The target was the DUF4968 domain-containing protein from Leptospira, or possibly one domain of it.

Target sequence: MKLILINSISIILLFSTNKLYSQKISAEMESDRLIIKYENKIFKIKTLGNSITRYHAFGKKYIFELHINPSLGELIVFDTVKKTTEDSYLYTNYHITKDNLIIILLSSPHYTQDRIDGNRWSLYVNHKLLKKNLVVKDRISFDEEKNLIKIYDGEKLLLKLVKSENHIDVYTLTSES

Starting minibinder sequence: MSIREIAERILKKYEKELADPLKMLETAKKAVDEIIKEFSKQREPTKDDIHELAKTIIEYMGDPPARIALLEALLEQ

Predicted starting complex, target first:
């Protein structure tokens, strides 16, 4: 009698708690802070962005895309296990690989004399600068295969990232000239 | 003295060089290094100080391309 009752209570509590906690996150901007509500707790993060473009789950993390201006965003990564955020990422374009590398392309206008002569782009992976002075003329896109990430400028291959055990090799068509 | 106040002074100091396309990238690195060194005379910068510096750079008026160059220089610190 006593053992059966204990087992029944444990089963009911398990089902109730799992369903409640697996599905609740919300976020809003409050001035220059991202307000995250997760598991009945409130997290306030200072941000450079002023509005949420979108956010989504990615494994045990939530990725928040914040707007700064048309060519500059801020990426906030909320870790649901540690219940904290990583250092934010500034980006023009980004891709998160299936194994959680954060690939950033950051653009700035390039001046020659007193006029803009295109853009100079920088490549970061997990906050580490890997290439500078990339010329991009069209829309950036990403193609991911296991340990190979291809980055395109329109239909032209711009970069290959090849992952090995402890580093990333970067291959460009233009960086060797 | 706040890192914002130091940044505003030093960005003003380098205003002309930051507007020069040939000098902009080198000057951005120099300016960010100088801001951090000047602030560090008072205390070590925290993550909150670096955040405030980034916010000041984003709010910097007069040369939008220099804002990105300064932010990239800050990321390289």
């Amino acid at each position: 009698m006593k053992l059966i009752l204990i087992n029944s209570i444990s089963i009911i509590l398990l089902f109730s708690t799992n369903k409640l906690y697996s599905q609740k996150i919300s976020a809003e901007m409050e001035s220059d802070r991202l307000i995250i509500k997760y598991e009945n707790k409130i997290f306030k993060i200072k941000t450079l962005g002023n509005s949420i473009t979108r956010y989504h789950a990615f494994g045990k993390k939530y990725i928040f895309e914040l707007h700064i201006n048309p060519s500059l965003g801020e990426l906030i990564v909320f870790d649901t296990v540690k219940k904290t955020t990583e250092d934010s990422y500034l980006y023009t374009n980004y891709h998160i690989t299936k194994d959680n590398l954060i690939i950033i392309l950051l653009s700035s206008p390039h001046y020659t004399q007193d006029r803009i002569d295109g853009n100079r782009w920088s490549l970061y992976v997990n906050h580490k600068l890997l290439k500078k002075n990339l010329v991009v003329k069209d829309r950036i896109s990403f193609d991911e295969e296991k340990n190979l990430i291809k980055i395109y400028d329109g239909e032209k291959l711009l970069l290959k990232l090849v992952k090995s055990e402890n580093h990333i090799d970067v291959y460009t068509l233009t960086s060797e000239s | 003295m706040s890192i914002r106040e130091i940044a505003e002074r030093i960005l003003k100091k380098y205003e002309k060089e930051l507007a020069d396309p040939l000098k902009m990238l080198e000057t951005a690195k120099k300016a960010v290094d100088e801001i951090i060194k000047e602030f560090s005379k008072q205390r070590e910068p925290t993550k909150d100080d670096i955040h405030e510096l980034a916010k000041t750079i984003i709010e910097y008026m007069g040369d939008p391309p220099a804002r990105i160059a300064l932010l990239e220089a800050l990321l390289e610190q």

All structures and binding outcomes described here were predicted by computation, not measured.

The first step was P21D, and the predicted affinity of this variant came out behind that of the starting design, which remained the template for further mutation. P21, in a binder loop, had rested against target Y111. With aspartate there, the complex could not be modelled reliably. Proline offers an aromatic ring a nonpolar surface and also stiffens the backbone, and aspartate probably gave up both advantages.

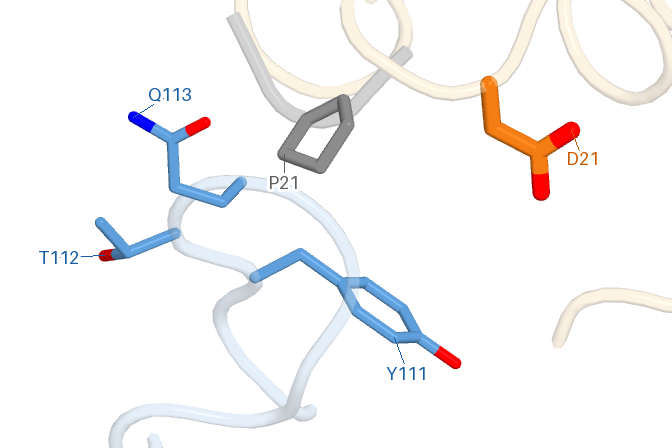
Binder mutation P21D is laid onto the earlier design's pose near target Y111, T112 and Q113, with the old side chain in gray, the new one in orange and target residues in blue. These views use one predicted model apiece and draw its polar contacts as dashes; the text counts only contacts that most of the models share.

Judged against the template, L71E conferred diminished predicted binding and was discarded. L71, on helix 4 of the binder, had made a hydrophobic contact with L90 on a target strand. The variant had no dependable placement on the target. Burying a carboxylate against leucine strips it of water without supplying a polar partner, a plausible reason for the loss.

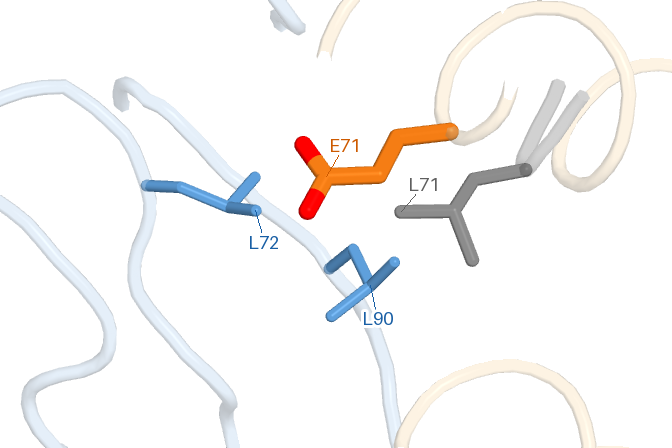
Binder mutation L71E is shown with target L72 and L90.

For P21A, the forecast was likely worse binding, and proline stayed. The contact with target Y111 again gave way to an uncertain model. Since alanine is uncharged, the charge of aspartate was probably not the whole explanation for P21D. Both results pointed to the shape or rigidity of the proline ring.

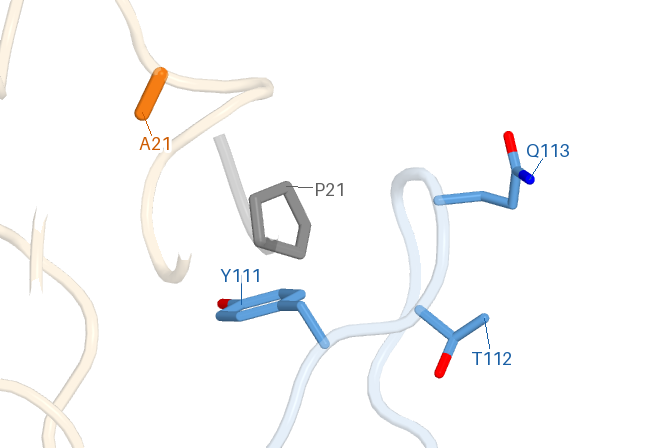
Binder mutation P21A is overlaid on the earlier pose beside target Y111, T112 and Q113.

As a result of A31V/A54K/P64T, predicted affinity was gained, and this variant became the template. Binder positions 31, on helix 2, and 64, in a loop, had no consistent target contact before or after. On helix 3, K54 lay against target L48 as alanine had, perhaps covering more of it with the hydrocarbon stem of lysine. Binder M24 also gained a contact with target Y111. This step alone could not assign the benefit to any one mutation.

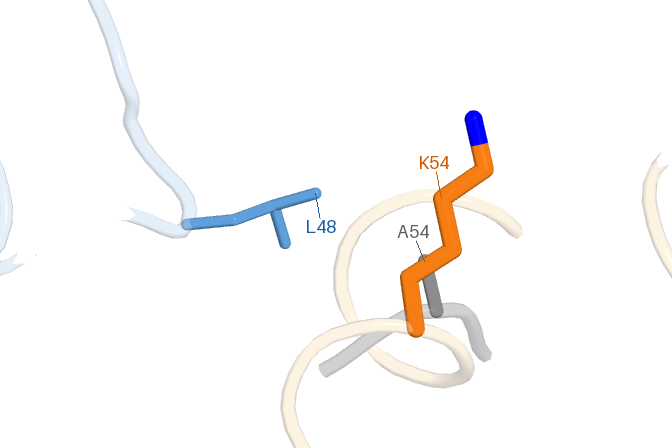
Binder mutation A54K is shown next to target L48.

The K55R/L71F/E76L variant was compared with the new template. Its predicted binding was judged far worse, and it was set aside. On helix 3, binder K55 had formed a salt bridge with target D32. On helix 4, L71 had met target L90, and E76 had paired with target K132. No reliable complex emerged after mutation. Arginine kept the charge but altered its geometry, phenylalanine added bulk, and leucine could not form an ion pair. Any of these might have contributed.

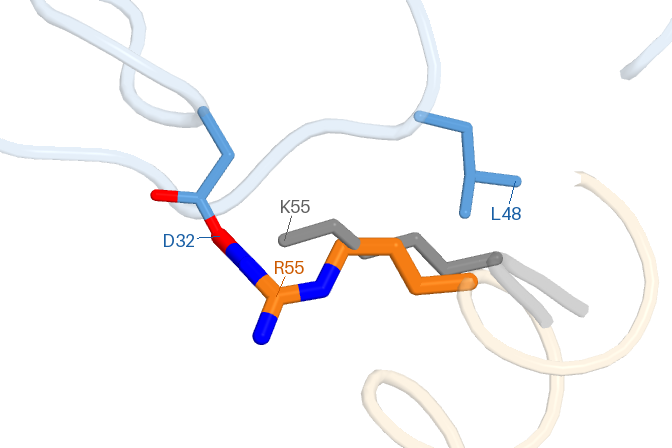
Binder mutation K55R is shown with target D32 and L48.

D63Q left predicted binding about as it was and was not adopted. D63, in a binder loop, had only grazed target N69 and P70, and glutamine still brushed N69. So peripheral a contact apparently did not need a negative charge. The salt bridge from binder E76 to target K132 also disappeared, suggesting that this pair was not essential.

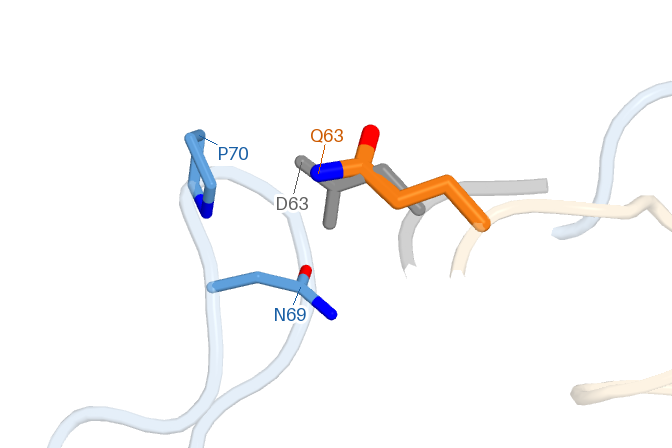
Binder mutation D63Q is shown near target N69 and P70.

The predicted affinity of the V31A variant came out about even with the template, which kept its valine. Neither side chain at this helix 2 position made a lasting contact with the target. Because this step reversed one part of the earlier triple mutation, it implied that the gain had come from A54K, P64T or both.

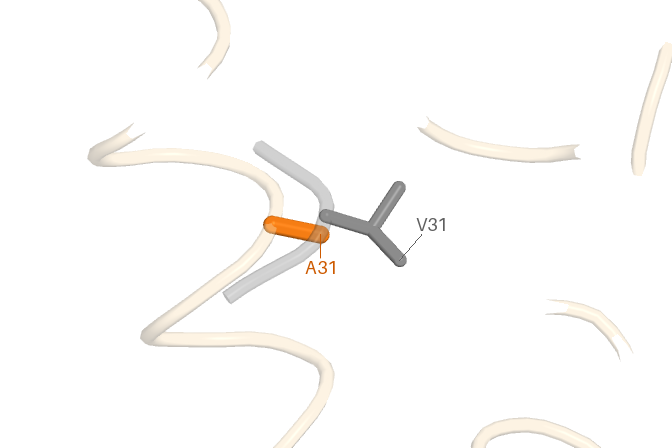
Binder mutation V31A is shown with no target residue close enough to be drawn.

Relative to the template, K55Y conferred greatly diminished predicted binding and was rejected. Lysine had lain against target D32 and paired with its carboxylate, whereas the tyrosine variant could not be placed with confidence. A neutral ring cannot replace that salt bridge and may also fit poorly. This single mutation showed how sensitive position 55 was, making K55R a suspect, though an unproven one, in its own triple variant.

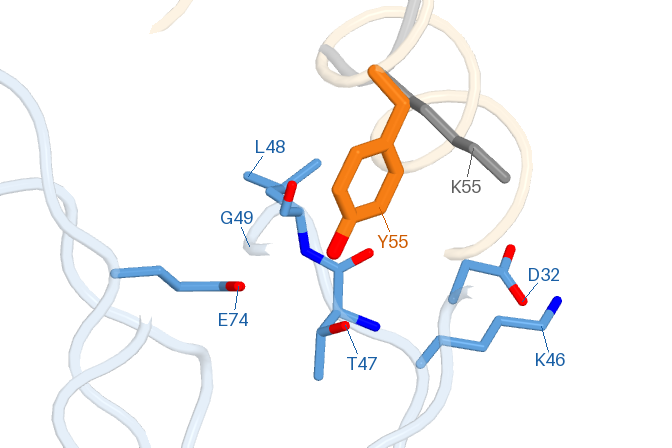
Binder mutation K55Y is laid onto the earlier pose among target D32, K46, T47, L48, G49 and E74.

The verdict on E72R was likely worse binding, so the template was unchanged. E72, on binder helix 4, had contacted target L106 and hydrogen-bonded to target S122 and Y124. Arginine kept the L106 contact and the S122 bond, but traded the Y124 bond for a contact and hydrogen bond with target S108. The bridge from binder E76 to target K132 was lost, although D63Q had tolerated that loss. A positive charge near target R120 and K132 may have been the greater problem.

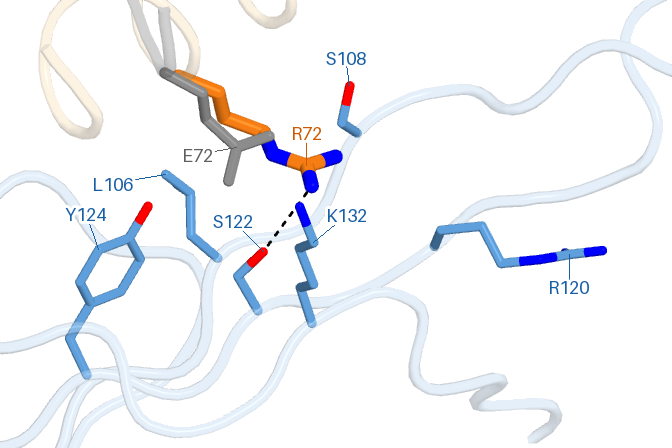
Binder mutation E72R is shown with target L106, S108, R120, S122, Y124 and K132.

With P21M/H51L/K55W, a great deal of predicted affinity was lost, and none of the mutations was kept. In the template, P21 met target Y111, H51 on helix 3 lay across target K46, T47 and L48, and K55 paired with target D32. The variant gave no trustworthy complex. Replacing P21 or K55 alone had already been unfavorable, so the result said little about leucine at 51.

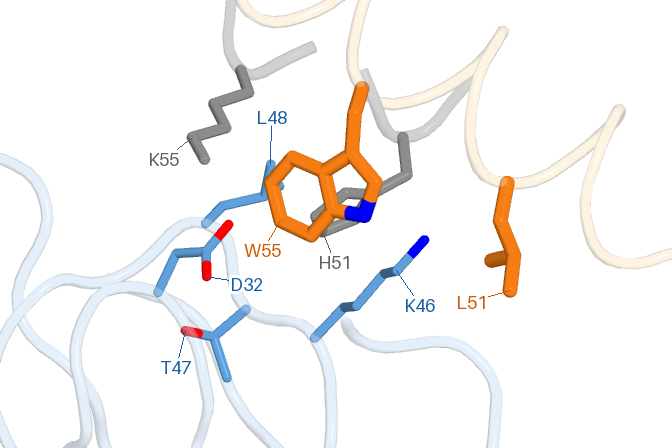
Binder mutations H51L and K55W are overlaid on the earlier pose with target D32, K46, T47 and L48.

When the A69L variant was assessed against the template, its predicted binding was judged better, and it became the new template. Alanine on binder helix 4 had made no stable target contact, while leucine reached target P109. The longer side chain probably buried more nonpolar surface against the proline ring, and leucine is also well suited to a helix.

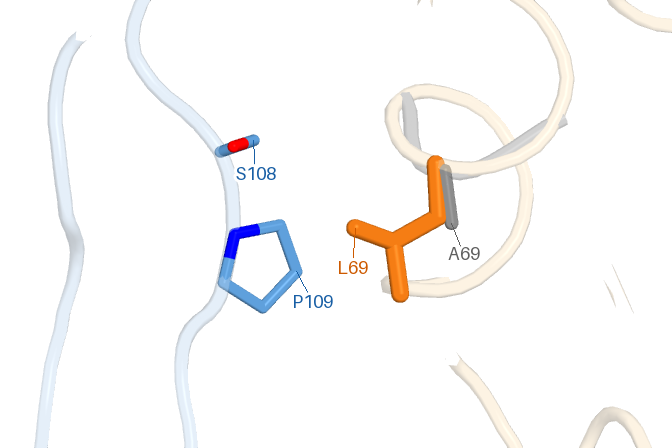
Binder mutation A69L is shown beside target S108 and P109.

The predicted effect of L25M/K55F/L69A was to weaken binding severely, and the template stood. Binder L25, on helix 2, had touched target Y111, K55 had bridged to target D32, and L69 had covered target P109. The variant's position on the target was unresolved. Removing K55 and undoing the leucine gain were both likely liabilities, leaving the effect of L25M unknown.

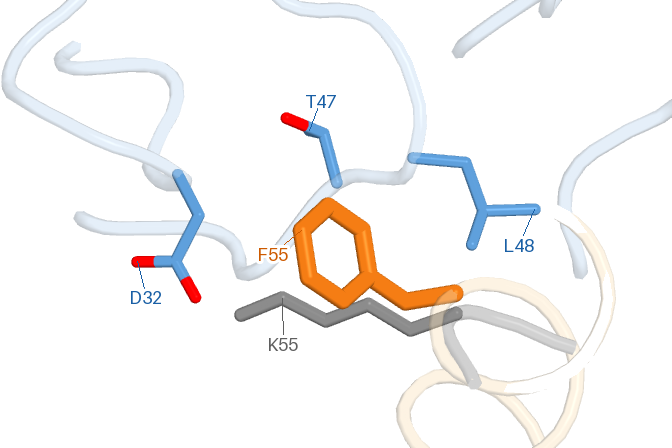
Binder mutation K55F is shown with target D32, T47 and L48.

The modelled affinity of the A7V/T56I/E72K variant came out behind the template's, and it was dropped. Binder positions 7, on helix 1, and 56, on helix 3, made no persistent target contact in either form. K72 kept the hydrogen bonds that glutamate now made with target S108 and S122, but lost the contact with target L106. Elsewhere, binder L75 met target L90, and binder E76 exchanged its bridge to target K132 for a contact and hydrogen bond with target Y124. The result agreed with E72R in disfavoring positive charge, although the accompanying mutations might have contributed.

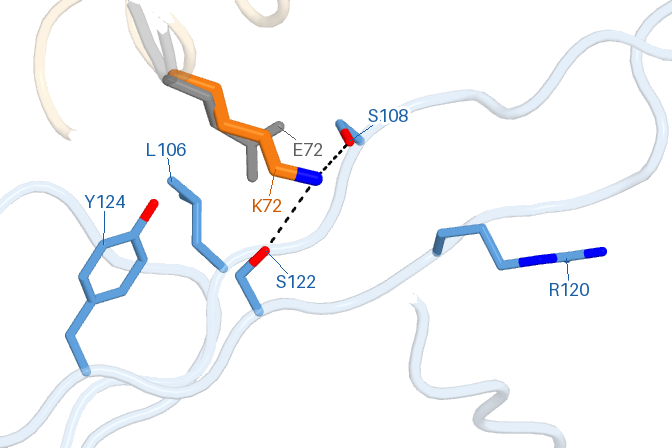
Binder mutation E72K is shown with target L106, S108, R120, S122 and Y124.

Measured against the template's prediction, E72Q conferred no appreciable change in computed binding, and glutamate was retained. Glutamine preserved the contact with target L106 and the hydrogen bonds to target S108 and S122. Taken with the arginine and lysine variants, this suggested that the site suited a polar side chain of glutamate's size but did not require a negative charge.

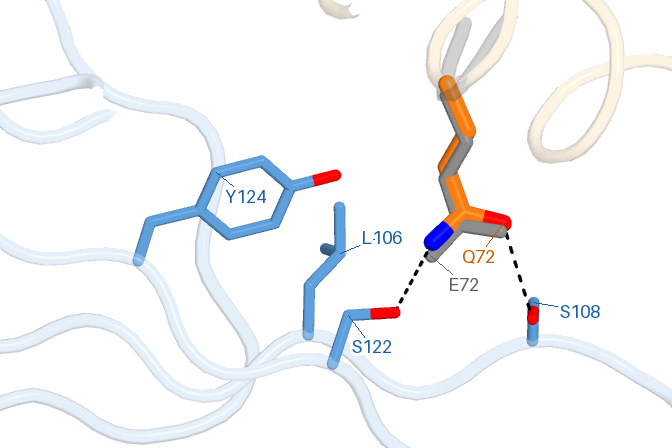
Binder mutation E72Q is shown with target L106, S108, S122 and Y124.

For H51F, the prediction was likely better binding, and the mutation entered the template. Phenylalanine lay across target K46, T47 and L48, just as histidine had, so the identity of the partners did not explain the gain. A larger, less polar ring may have better matched the leucine and the hydrocarbon portions of its neighbors. H51L, seen only alongside other mutations, could not test this idea.

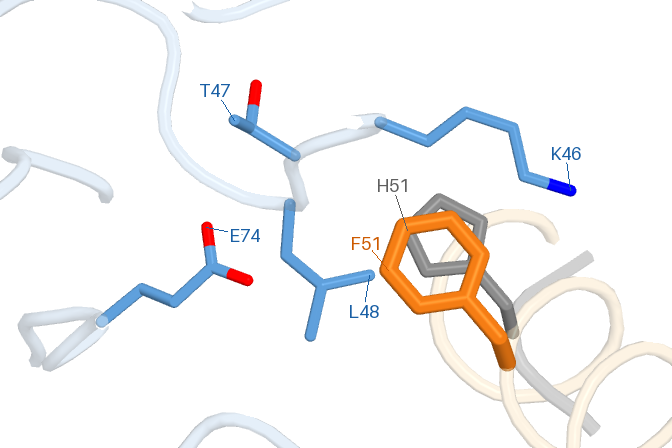
Binder mutation H51F is shown with target K46, T47, L48 and E74.

As a result of R67S, predicted affinity increased, and the variant became the template. Arginine on binder helix 4 had only skimmed target I68 and N69, and serine made no regular contact. The gains appeared elsewhere: binder L22 met target D114, while binder D63 settled against target N69 and hydrogen-bonded to target S71. Removing a bulky side chain may have let the binder sit more closely.

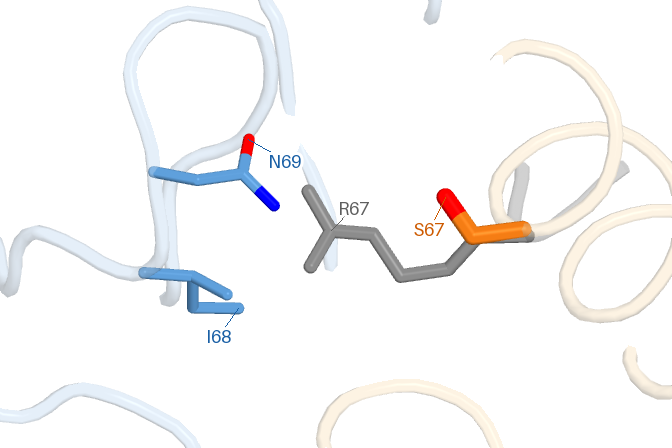
Binder mutation R67S is shown near target I68 and N69.

This variant was the best design overall. It carried A31V/H51F/A54K/P64T/R67S/A69L, had a confidently modelled interface, and was predicted to bind far better than the starting design.

Final sequence: MSIREIAERILKKYEKELADPLKMLETAKKVVDEIIKEFSKQREPTKDDIFELKKTIIEYMGDTPASILLLEALLEQ

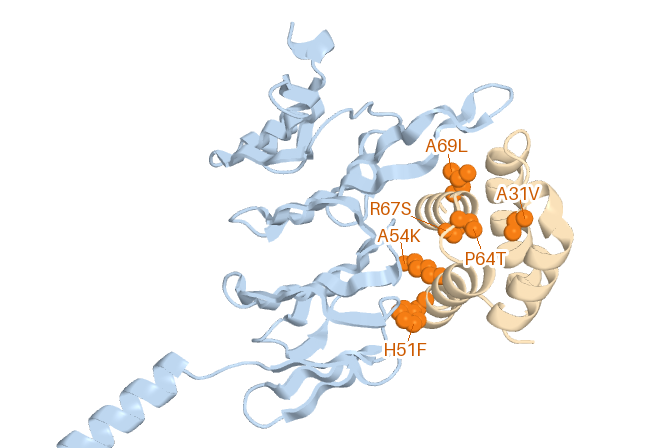
The final complex is shown with the target in pale blue, the binder in pale orange and the side chains that differ from the start as orange spheres.

For this target, the predictions favored nonpolar contacts supported by a few well-placed polar groups. On binder helix 3, they favored phenylalanine at 51 over target K46, T47 and L48, and lysine at 55 paired with target D32. On helix 4, they favored leucine at 69 against target P109, leucine at 71 against target L90, glutamate or glutamine at 72 beside target S108 and S122, and a small serine at 67. Proline was preferred at binder position 21, against target Y111.

K54 and T64 were favored together but never separated. The modelled interface also included binder K47 paired with target D87, binder I58 against target L48 and I68, and binder P65 and I68 against target P109, none of them tested by mutation. The predictions argued against glutamate at binder position 71, positive charge at 72, and replacing P21 or K55. Every variant lacking K55 was predicted to bind far worse, although only tyrosine was tried there alone.